The target was the thioredoxin domain of chloroplastic thioredoxin Y from rice (Oryza sativa subsp. japonica).

Target: VQAKKQTFSSFDELLEKSEKPVLVDFYATWCGPCQYMVPILQEVSEKLGDKIQVVKIDTEKYTSIANRYQIEALPTFIIFKNGKPCHRFEGALPANQLIQQIESALE

Starting nanobody, numbered sequentially: EVQLVESGGGLVQPGGSLTLSCAASGFSISTYFMAWYRQAPGKKRELVAGILNGGSPQYMDSVKGRFTISRDNAKNSVYLQMNSLRAEDTAVYYCAADHLRRRGLQYWGQGTLVTVSS

Backbone model:
Amino acid sequence: VQAKKQTFSSFDELLEKSEKPVLVDFYATWCGPCQYMVPILQEVSEKLGDKIQVVKIDTEKYTSIANRYQIEALPTFIIFKNGKPCHRFEGALPANQLIQQIESALE
Amino acid sequence: EVQLVESGGGLVQPGGSLTLSCAASGFSISTYFMAWYRQAPGKKRELVAGILNGGSPQYMDSVKGRFTISRDNAKNSVYLQMNSLRAEDTAVYYCAADHLRRRGLQYWGQGTLVTVSS
Repeated sequence: VQAKKQTFSSFDELLEKSEKPVLVDFYATWCGPCQYMVPILQEVSEKLGDKIQVVKIDTEKYTSIANRYQIEALPTFIIFKNGKPCHRFEGALPANQLIQQIESALE
Repeated sequence: EVQLVESGGGLVQPGGSLTLSCAASGFSISTYFMAWYRQAPGKKRELVAGILNGGSPQYMDSVKGRFTISRDNAKNSVYLQMNSLRAEDTAVYYCAADHLRRRGLQYWGQGTLVTVSS
């Protein structure tokens, strides 16, 4: 299945229908630490893409989703399994630490 | 009082090099994401390079391989080595500090002008 742009209503559908855990990156375009994470998320997607799906949510465009999950710091990462949040962490971090967070959540 | 003070800007020819320095006072940079931004006339400010407190750097694509960000927490300073400068690098360069885990705690310098021109 090809990647598609996410709409508000399709986010809930993505979470419910995903066959693998979903890592959601809550960000904003003005956020320096969020921009720092862009190449790191690409590296992680390449290394772990068969185990996890990476989705990005612009908190200024999708304020109702950001409010639902009480996003108060950027970036915020939430890992969803079977449509439910199971792991959450905040702030920019190197690739090896992001991989450790993901692998811990997949156990 | 909290200050970030940039220095090292100036006029340089294409292909030349400059080193920008950013000295922090009134707080320790050791727990902060440190970054250089730039703003060219008529353009929005953009992130050029960022560096975590542990020293891991990232760069915008157009400067990768030419610019190097570094930090010296003992001297409370951040640096940007700029090599192979191009006219498109002309901008006011700003040093900024962002707290890694707490939003809204951010400091900015006054900027230093870099002009790349024949």

All structures and binding effects here came from computation, not experiment.

## Round 1: Gly50 and Pro57

The nanobody's CDR2 took Gly50 to Met and Pro57 to Met, both at residues that grazed target Tyr36. The variant underperformed badly in silico and was dropped. No reliable pose emerged; perhaps methionine needed more room than was available.

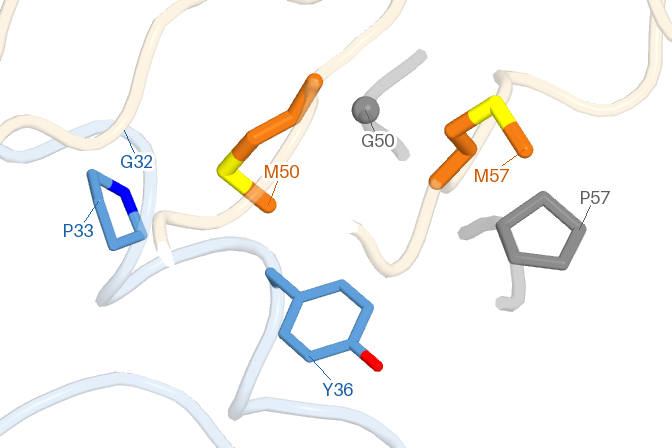
Gly50 to Met and Pro57 to Met near target Gly32, Pro33 and Tyr36, with old side chains gray, new ones orange and target residues blue. Here and below, any dashes link polar atoms that lie close in one sampled model; the discussion ignores those that don't recur across predictions.

## Round 2: Gly54 and Arg103

Gly54, which had no stable contact, became Asp, while CDR3's Arg103, lying against target Glu72 and Ala73, became Ala. The pair came out ahead in the prediction and entered the working design. Asp54 brushed target Pro94 and Gln97, and Ala103 met target Trp30 and Leu74. A methyl group plausibly suited those nonpolar neighbors, but either edit could have been responsible.

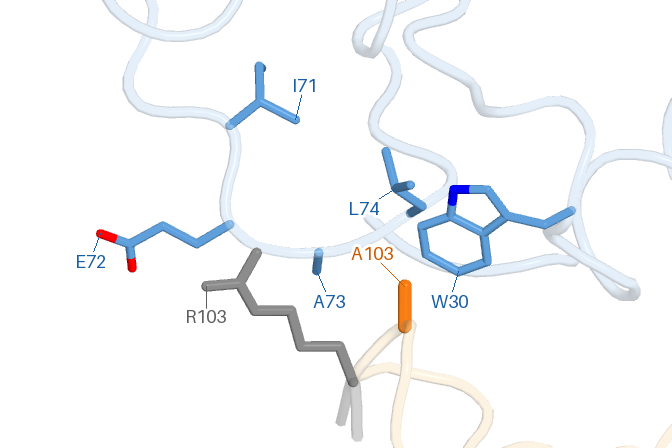
Arg103 to Ala near target Trp30, Glu72, Ala73 and Leu74.

## Round 3: Leu52 and Gly104

Leu52 to Phe accompanied Gly104 to Ser. The leucine nestled among target Tyr36, Ala92, Leu93 and Pro94; the glycine skimmed target Trp30. These edits were predicted to diminish binding sharply and were discarded. Ser104 had no stable contact, Phe52 traded target Tyr36 for Ile40, and the pose moved, pulling binder Phe33 off target Gly32 and Pro33. The ring may have been too bulky.

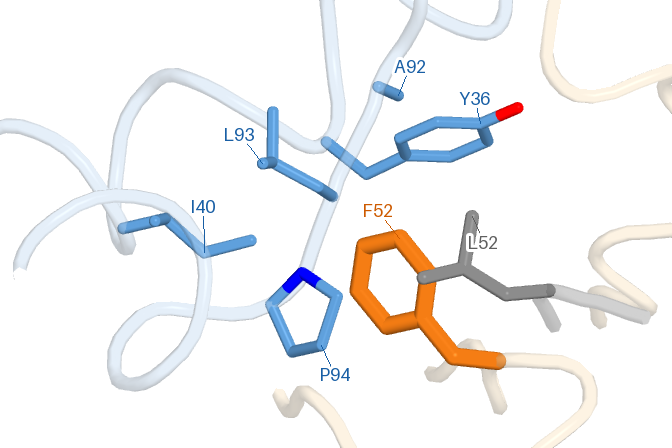
Leu52 to Phe among target Tyr36, Ile40, Ala92, Leu93 and Pro94.

## Round 4: Ala103

Ala103 to Pro altered the residue resting on target Trp30 and Leu74. Predicted binding hardly moved, so alanine stayed. Proline sat against target Glu72 and Ala73 instead, apparently an even trade.

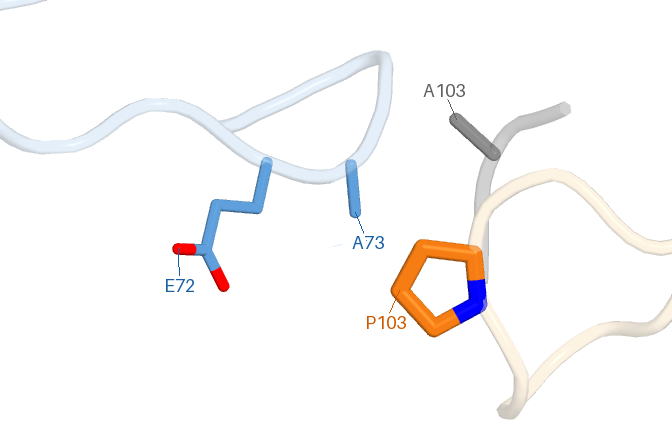
Ala103 to Pro near target Glu72 and Ala73, with the old binder overlaid on the new pose.

## Round 5: Ser56

Ser56, whose backbone hydrogen-bonded to target Tyr36, became Arg. This was a much poorer predicted binder, and serine remained. Arginine kept that bond, lay against target Pro94 and hydrogen-bonded to target Asn96, so the contacts did not explain the loss.

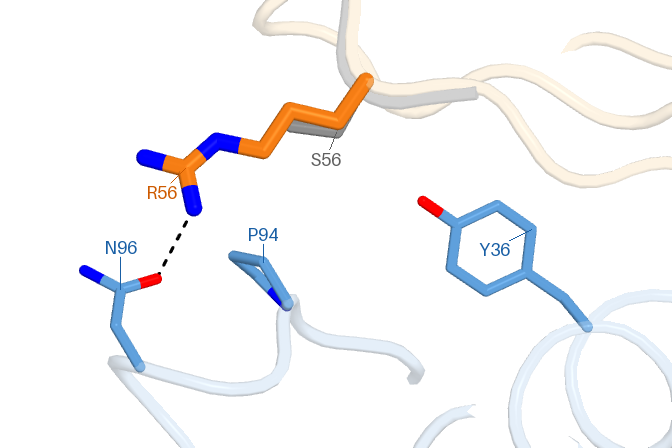
Ser56 to Arg near target Tyr36, Pro94 and Asn96.

## Round 6: Leu52 and Pro57

Leu52 to Phe returned with Pro57 to Val; both old residues touched target Tyr36, the proline only lightly. The variant came out behind in the prediction and was set aside. Val57 made no lasting contact, and Phe52 again reached target Ile40 in a shifted pose. New hydrogen bonds to target Gln97 and Tyr36 apparently did not offset lost packing on target Gly32, Pro33 and Gln35.

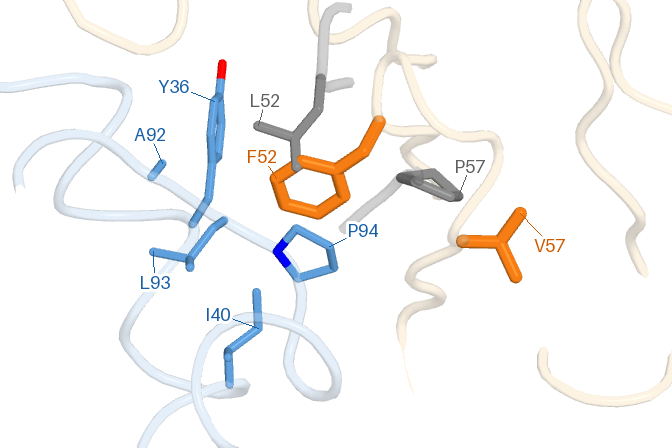
Leu52 to Phe and Pro57 to Val near target Tyr36, Ile40 and Pro94.

## Round 7: Asp98 and Leu100

CDR3 took Asp98 to Glu and Leu100 to Met. The aspartate rested on target Pro33, while the leucine just reached target Leu74 and Gly91. Together they were predicted to boost binding, and both were kept. Glu98 still met target Pro33 and added a hydrogen bond to the target's Gly32 backbone, while Met100 settled on target Ala92. Extra reach may have helped at either position.

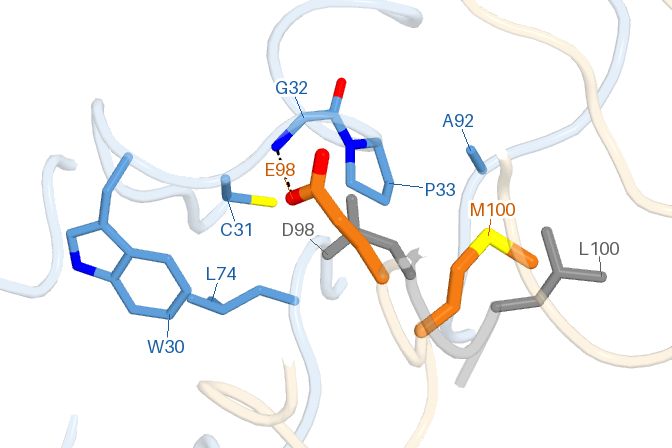
Asp98 to Glu and Leu100 to Met near target Gly32, Pro33, Leu74 and Ala92.

## Round 8: Pro57 and Met100

Pro57, at the edge of target Tyr36, became Ala, and Met100, against target Ala92, reverted to Leu. The combination underperformed in silico and was dropped. Ala57 gained a backbone hydrogen bond to target Tyr36, while Leu100 met target Pro33 instead of Ala92. Losing methionine's packing was a plausible cause, though it was not isolated.

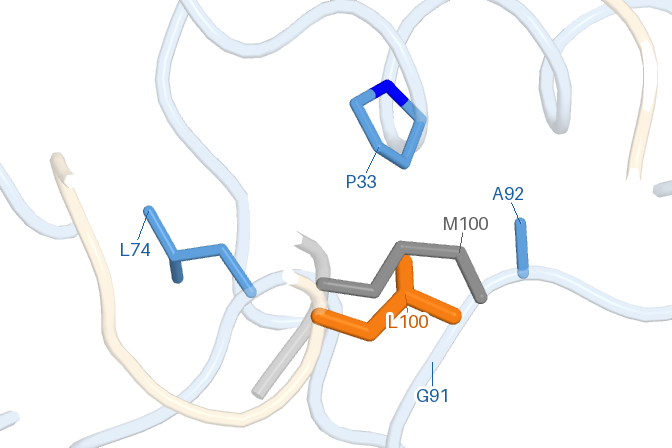
Met100 to Leu near target Pro33, Leu74, Gly91 and Ala92.

## Round 9: Phe33 and Pro57

Phe33 to Ile came with Pro57 to Val. The CDR1 ring covered target Gly32, Pro33 and Tyr36, the last of which the proline also grazed. The variant fell far behind in the prediction, and neither edit survived. It could not be placed reliably. Isoleucine probably could not replace the broad aromatic face, though valine may have contributed.

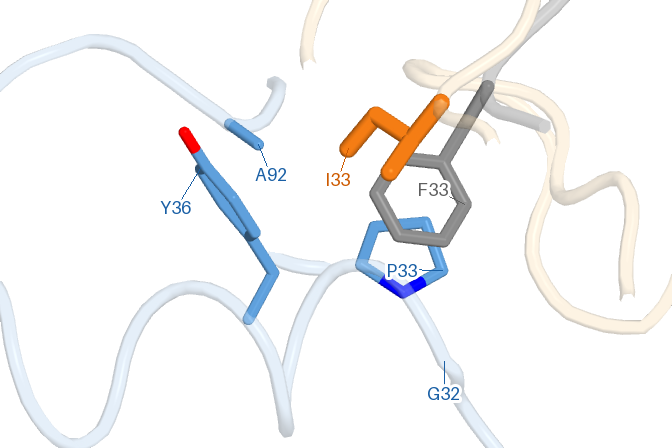
Phe33 to Ile near target Gly32, Pro33, Tyr36 and Ala92.

## Round 10: Leu52 and Glu98

Leu52, between target Tyr36 and Pro94, became Ile, and Glu98, bonded to target Gly32, became Pro. Predicted binding dropped steeply, so the working design stood. Ile52 retained leucine's partners, but Pro98 lost the hydrogen bond and scarcely reached target Pro33. That pointed toward proline without clearing isoleucine.

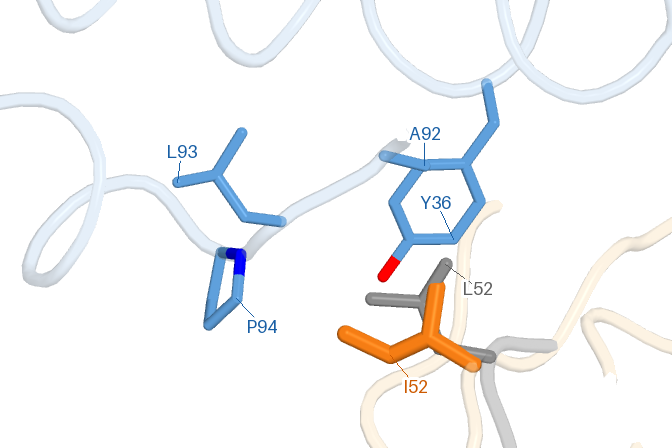
Leu52 to Ile among target Tyr36, Ala92, Leu93 and Pro94.

## Round 11: Ala103

Ala103, now against target Leu74, reverted to Arg. The two versions were about level in silico, and alanine was retained. Arginine found no stable partner, while binder Met100 gained a backbone hydrogen bond with target Leu74. This hinted that Asp54 had mattered in round 2, although CDR3 had since changed.

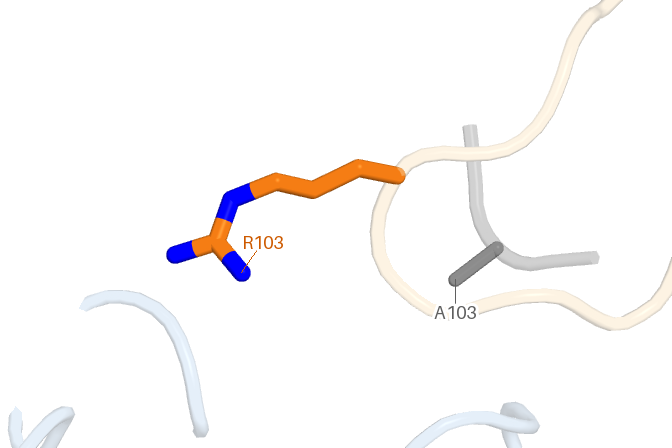
Ala103 to Arg, with the old binder overlaid on the new pose.

## Round 12: Asn53

Asn53 to Pro changed a CDR2 residue with no persistent target contact. It outperformed the working design in silico and was carried forward. Proline made no such contact either, though binder Ala103 gained a backbone-to-backbone hydrogen bond with target Glu72. Its restricted backbone may have steadied the loop beside binder Leu52.

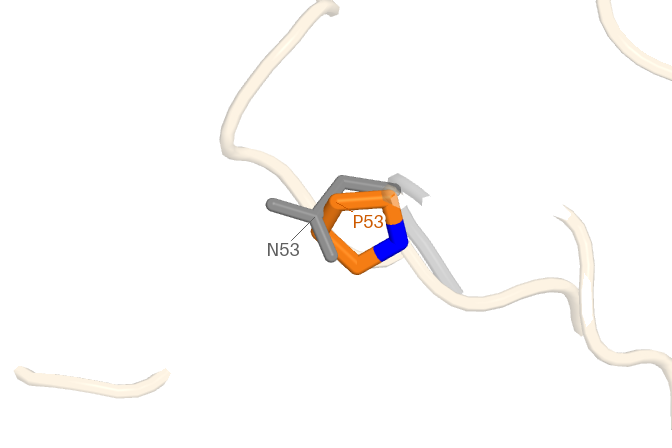
Asn53 to Pro, with no target residue close enough to draw.

## Round 13: Leu52 and Ser56

Leu52 to Tyr and Ser56 to Ala replaced residues that both contacted target Tyr36 and Pro94. The result, a far poorer predicted binder, was discarded. It had no dependable pose; crowding by tyrosine was one possibility, but this round could not separate the edits.

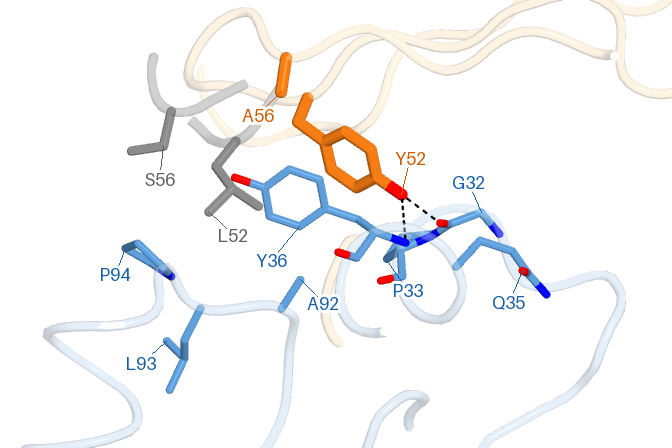
Leu52 to Tyr and Ser56 to Ala near target Tyr36, Ala92, Leu93 and Pro94.

## Round 14: Gly104

Gly104, in glancing contact with target Trp30, became Lys. The prediction was essentially unchanged, and glycine stayed. Lys104 and binder Ala103 both leaned on that tryptophan, but the backbone bond to target Glu72 disappeared, perhaps cancelling any gain.

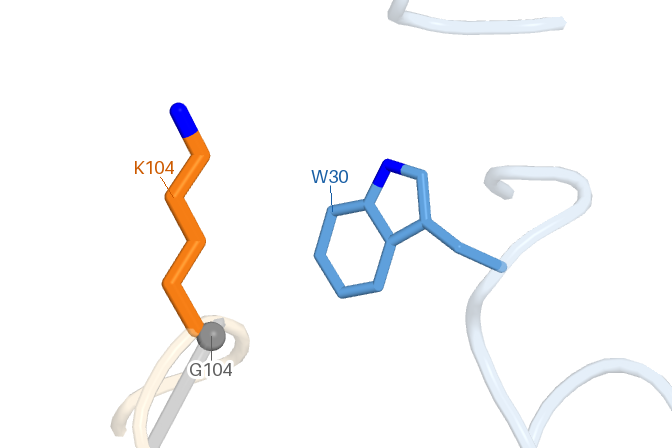
Gly104 to Lys beside target Trp30.

## Round 15: Leu52

Leu52 to Tyr was made alone, at the residue contacting target Tyr36, Ala92, Leu93 and Pro94. It was predicted to diminish binding greatly, so leucine remained. Again no reliable pose emerged. Tyrosine by itself was enough for a large loss, probably because its bulky, polar-tipped ring fitted this mostly nonpolar patch poorly.

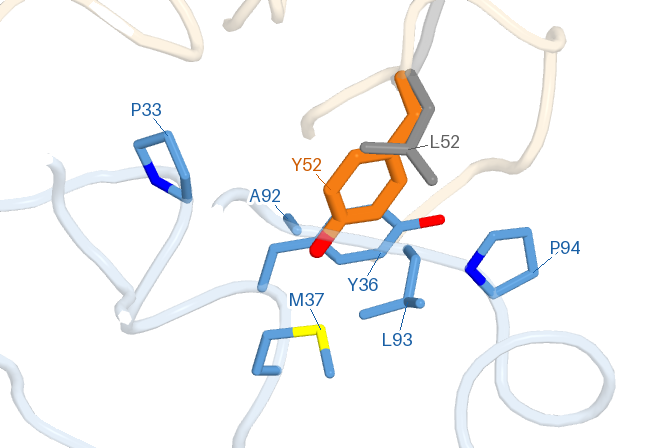
Leu52 to Tyr, overlaid on the earlier pose, near target Tyr36, Met37, Ala92 and Pro94.

## Round 16: Pro57

Pro57 to Thr changed a residue that only brushed target Tyr36. The variant roughly tied in silico and was not adopted. Thr57 formed a backbone hydrogen bond to that tyrosine, and binder Gln106 bonded to the target's Trp30 backbone. Why these brought no benefit was unclear.

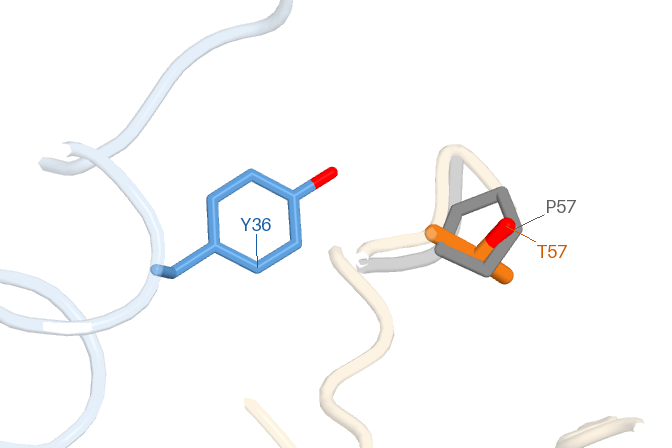
Pro57 to Thr beside target Tyr36.

## Round 17: Ile51 and Asp54

Ile51 to Phe was paired with Asp54 to Tyr. The isoleucine lightly touched target Tyr36, and the aspartate grazed target Pro94 and Gln97. The pair underperformed heavily in silico and was dropped. Neither ring made more than marginal contact, and binder Met100 lost target Pro33 and Ala92. The added bulk may have disturbed how the loops sat.

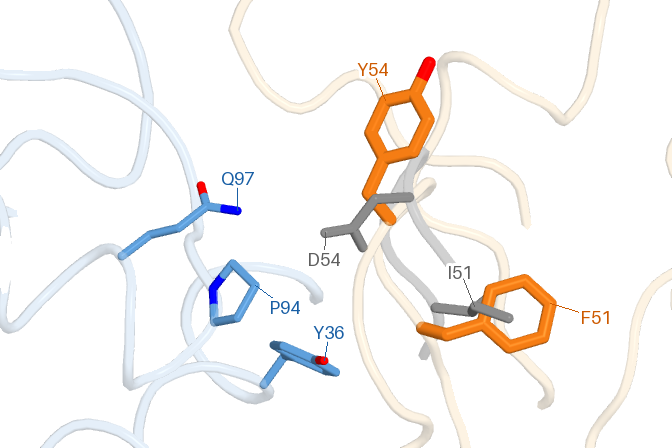
Asp54 to Tyr and Ile51 to Phe near target Tyr36, Pro94 and Gln97.

## Round 18: Gly50 and Leu52

Gly50, which skimmed target Tyr36, became Val, and Leu52, seated against it, became Trp. This variant came out far behind in the prediction and was not kept. Val50 pressed on that tyrosine, while Trp52 left it for target Ile40, as phenylalanine had. Despite new contacts elsewhere, binder Ser56 lost its bond to target Tyr36, suggesting crowding.

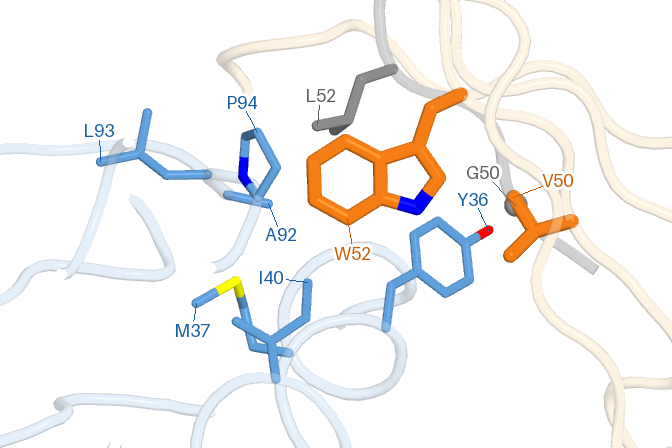
Leu52 to Trp and Gly50 to Val near target Tyr36, Ile40 and Pro94.

## The final design

The best design carried Asn53 to Pro, Gly54 to Asp, Asp98 to Glu, Leu100 to Met and Arg103 to Ala. It was a far better predicted binder than the start, with a confidently modelled interface.

Final nanobody: EVQLVESGGGLVQPGGSLTLSCAASGFSISTYFMAWYRQAPGKKRELVAGILPDGSPQYMDSVKGRFTISRDNAKNSVYLQMNSLRAEDTAVYYCAAEHMRRAGLQYWGQGTLVTVSS

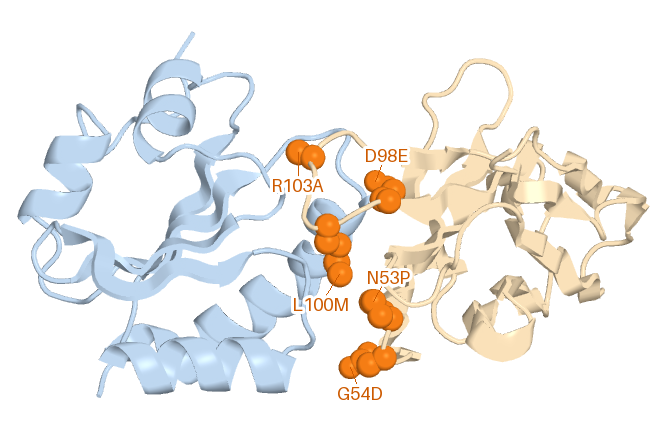
The final complex, with the target pale blue, the binder pale orange and changed side chains as orange spheres.

The predictions favored a close fit around target Tyr36: an aromatic binder Phe33 over target Gly32 and Pro33, a medium aliphatic Leu52 against target Ala92 through Pro94, and a small Ser56 hydrogen-bonding through its backbone. Binder Leu47 and Gln58, never edited, lined the target helix.

In CDR3 they favored long, flexible Glu98 and Met100 together, with binder Arg101 also engaging target Glu90. Proline at binder position 53 helped without steady contact, while positions 57, 103 and 104 tolerated the single edits tried.

The predictions argued against aromatics at binder position 52 and arginine at 56, and, less certainly because those edits came in pairs, against bulk at 50, 51 or 54, isoleucine at 33 and proline at 98. Extra contacts alone were no guarantee of better predicted binding.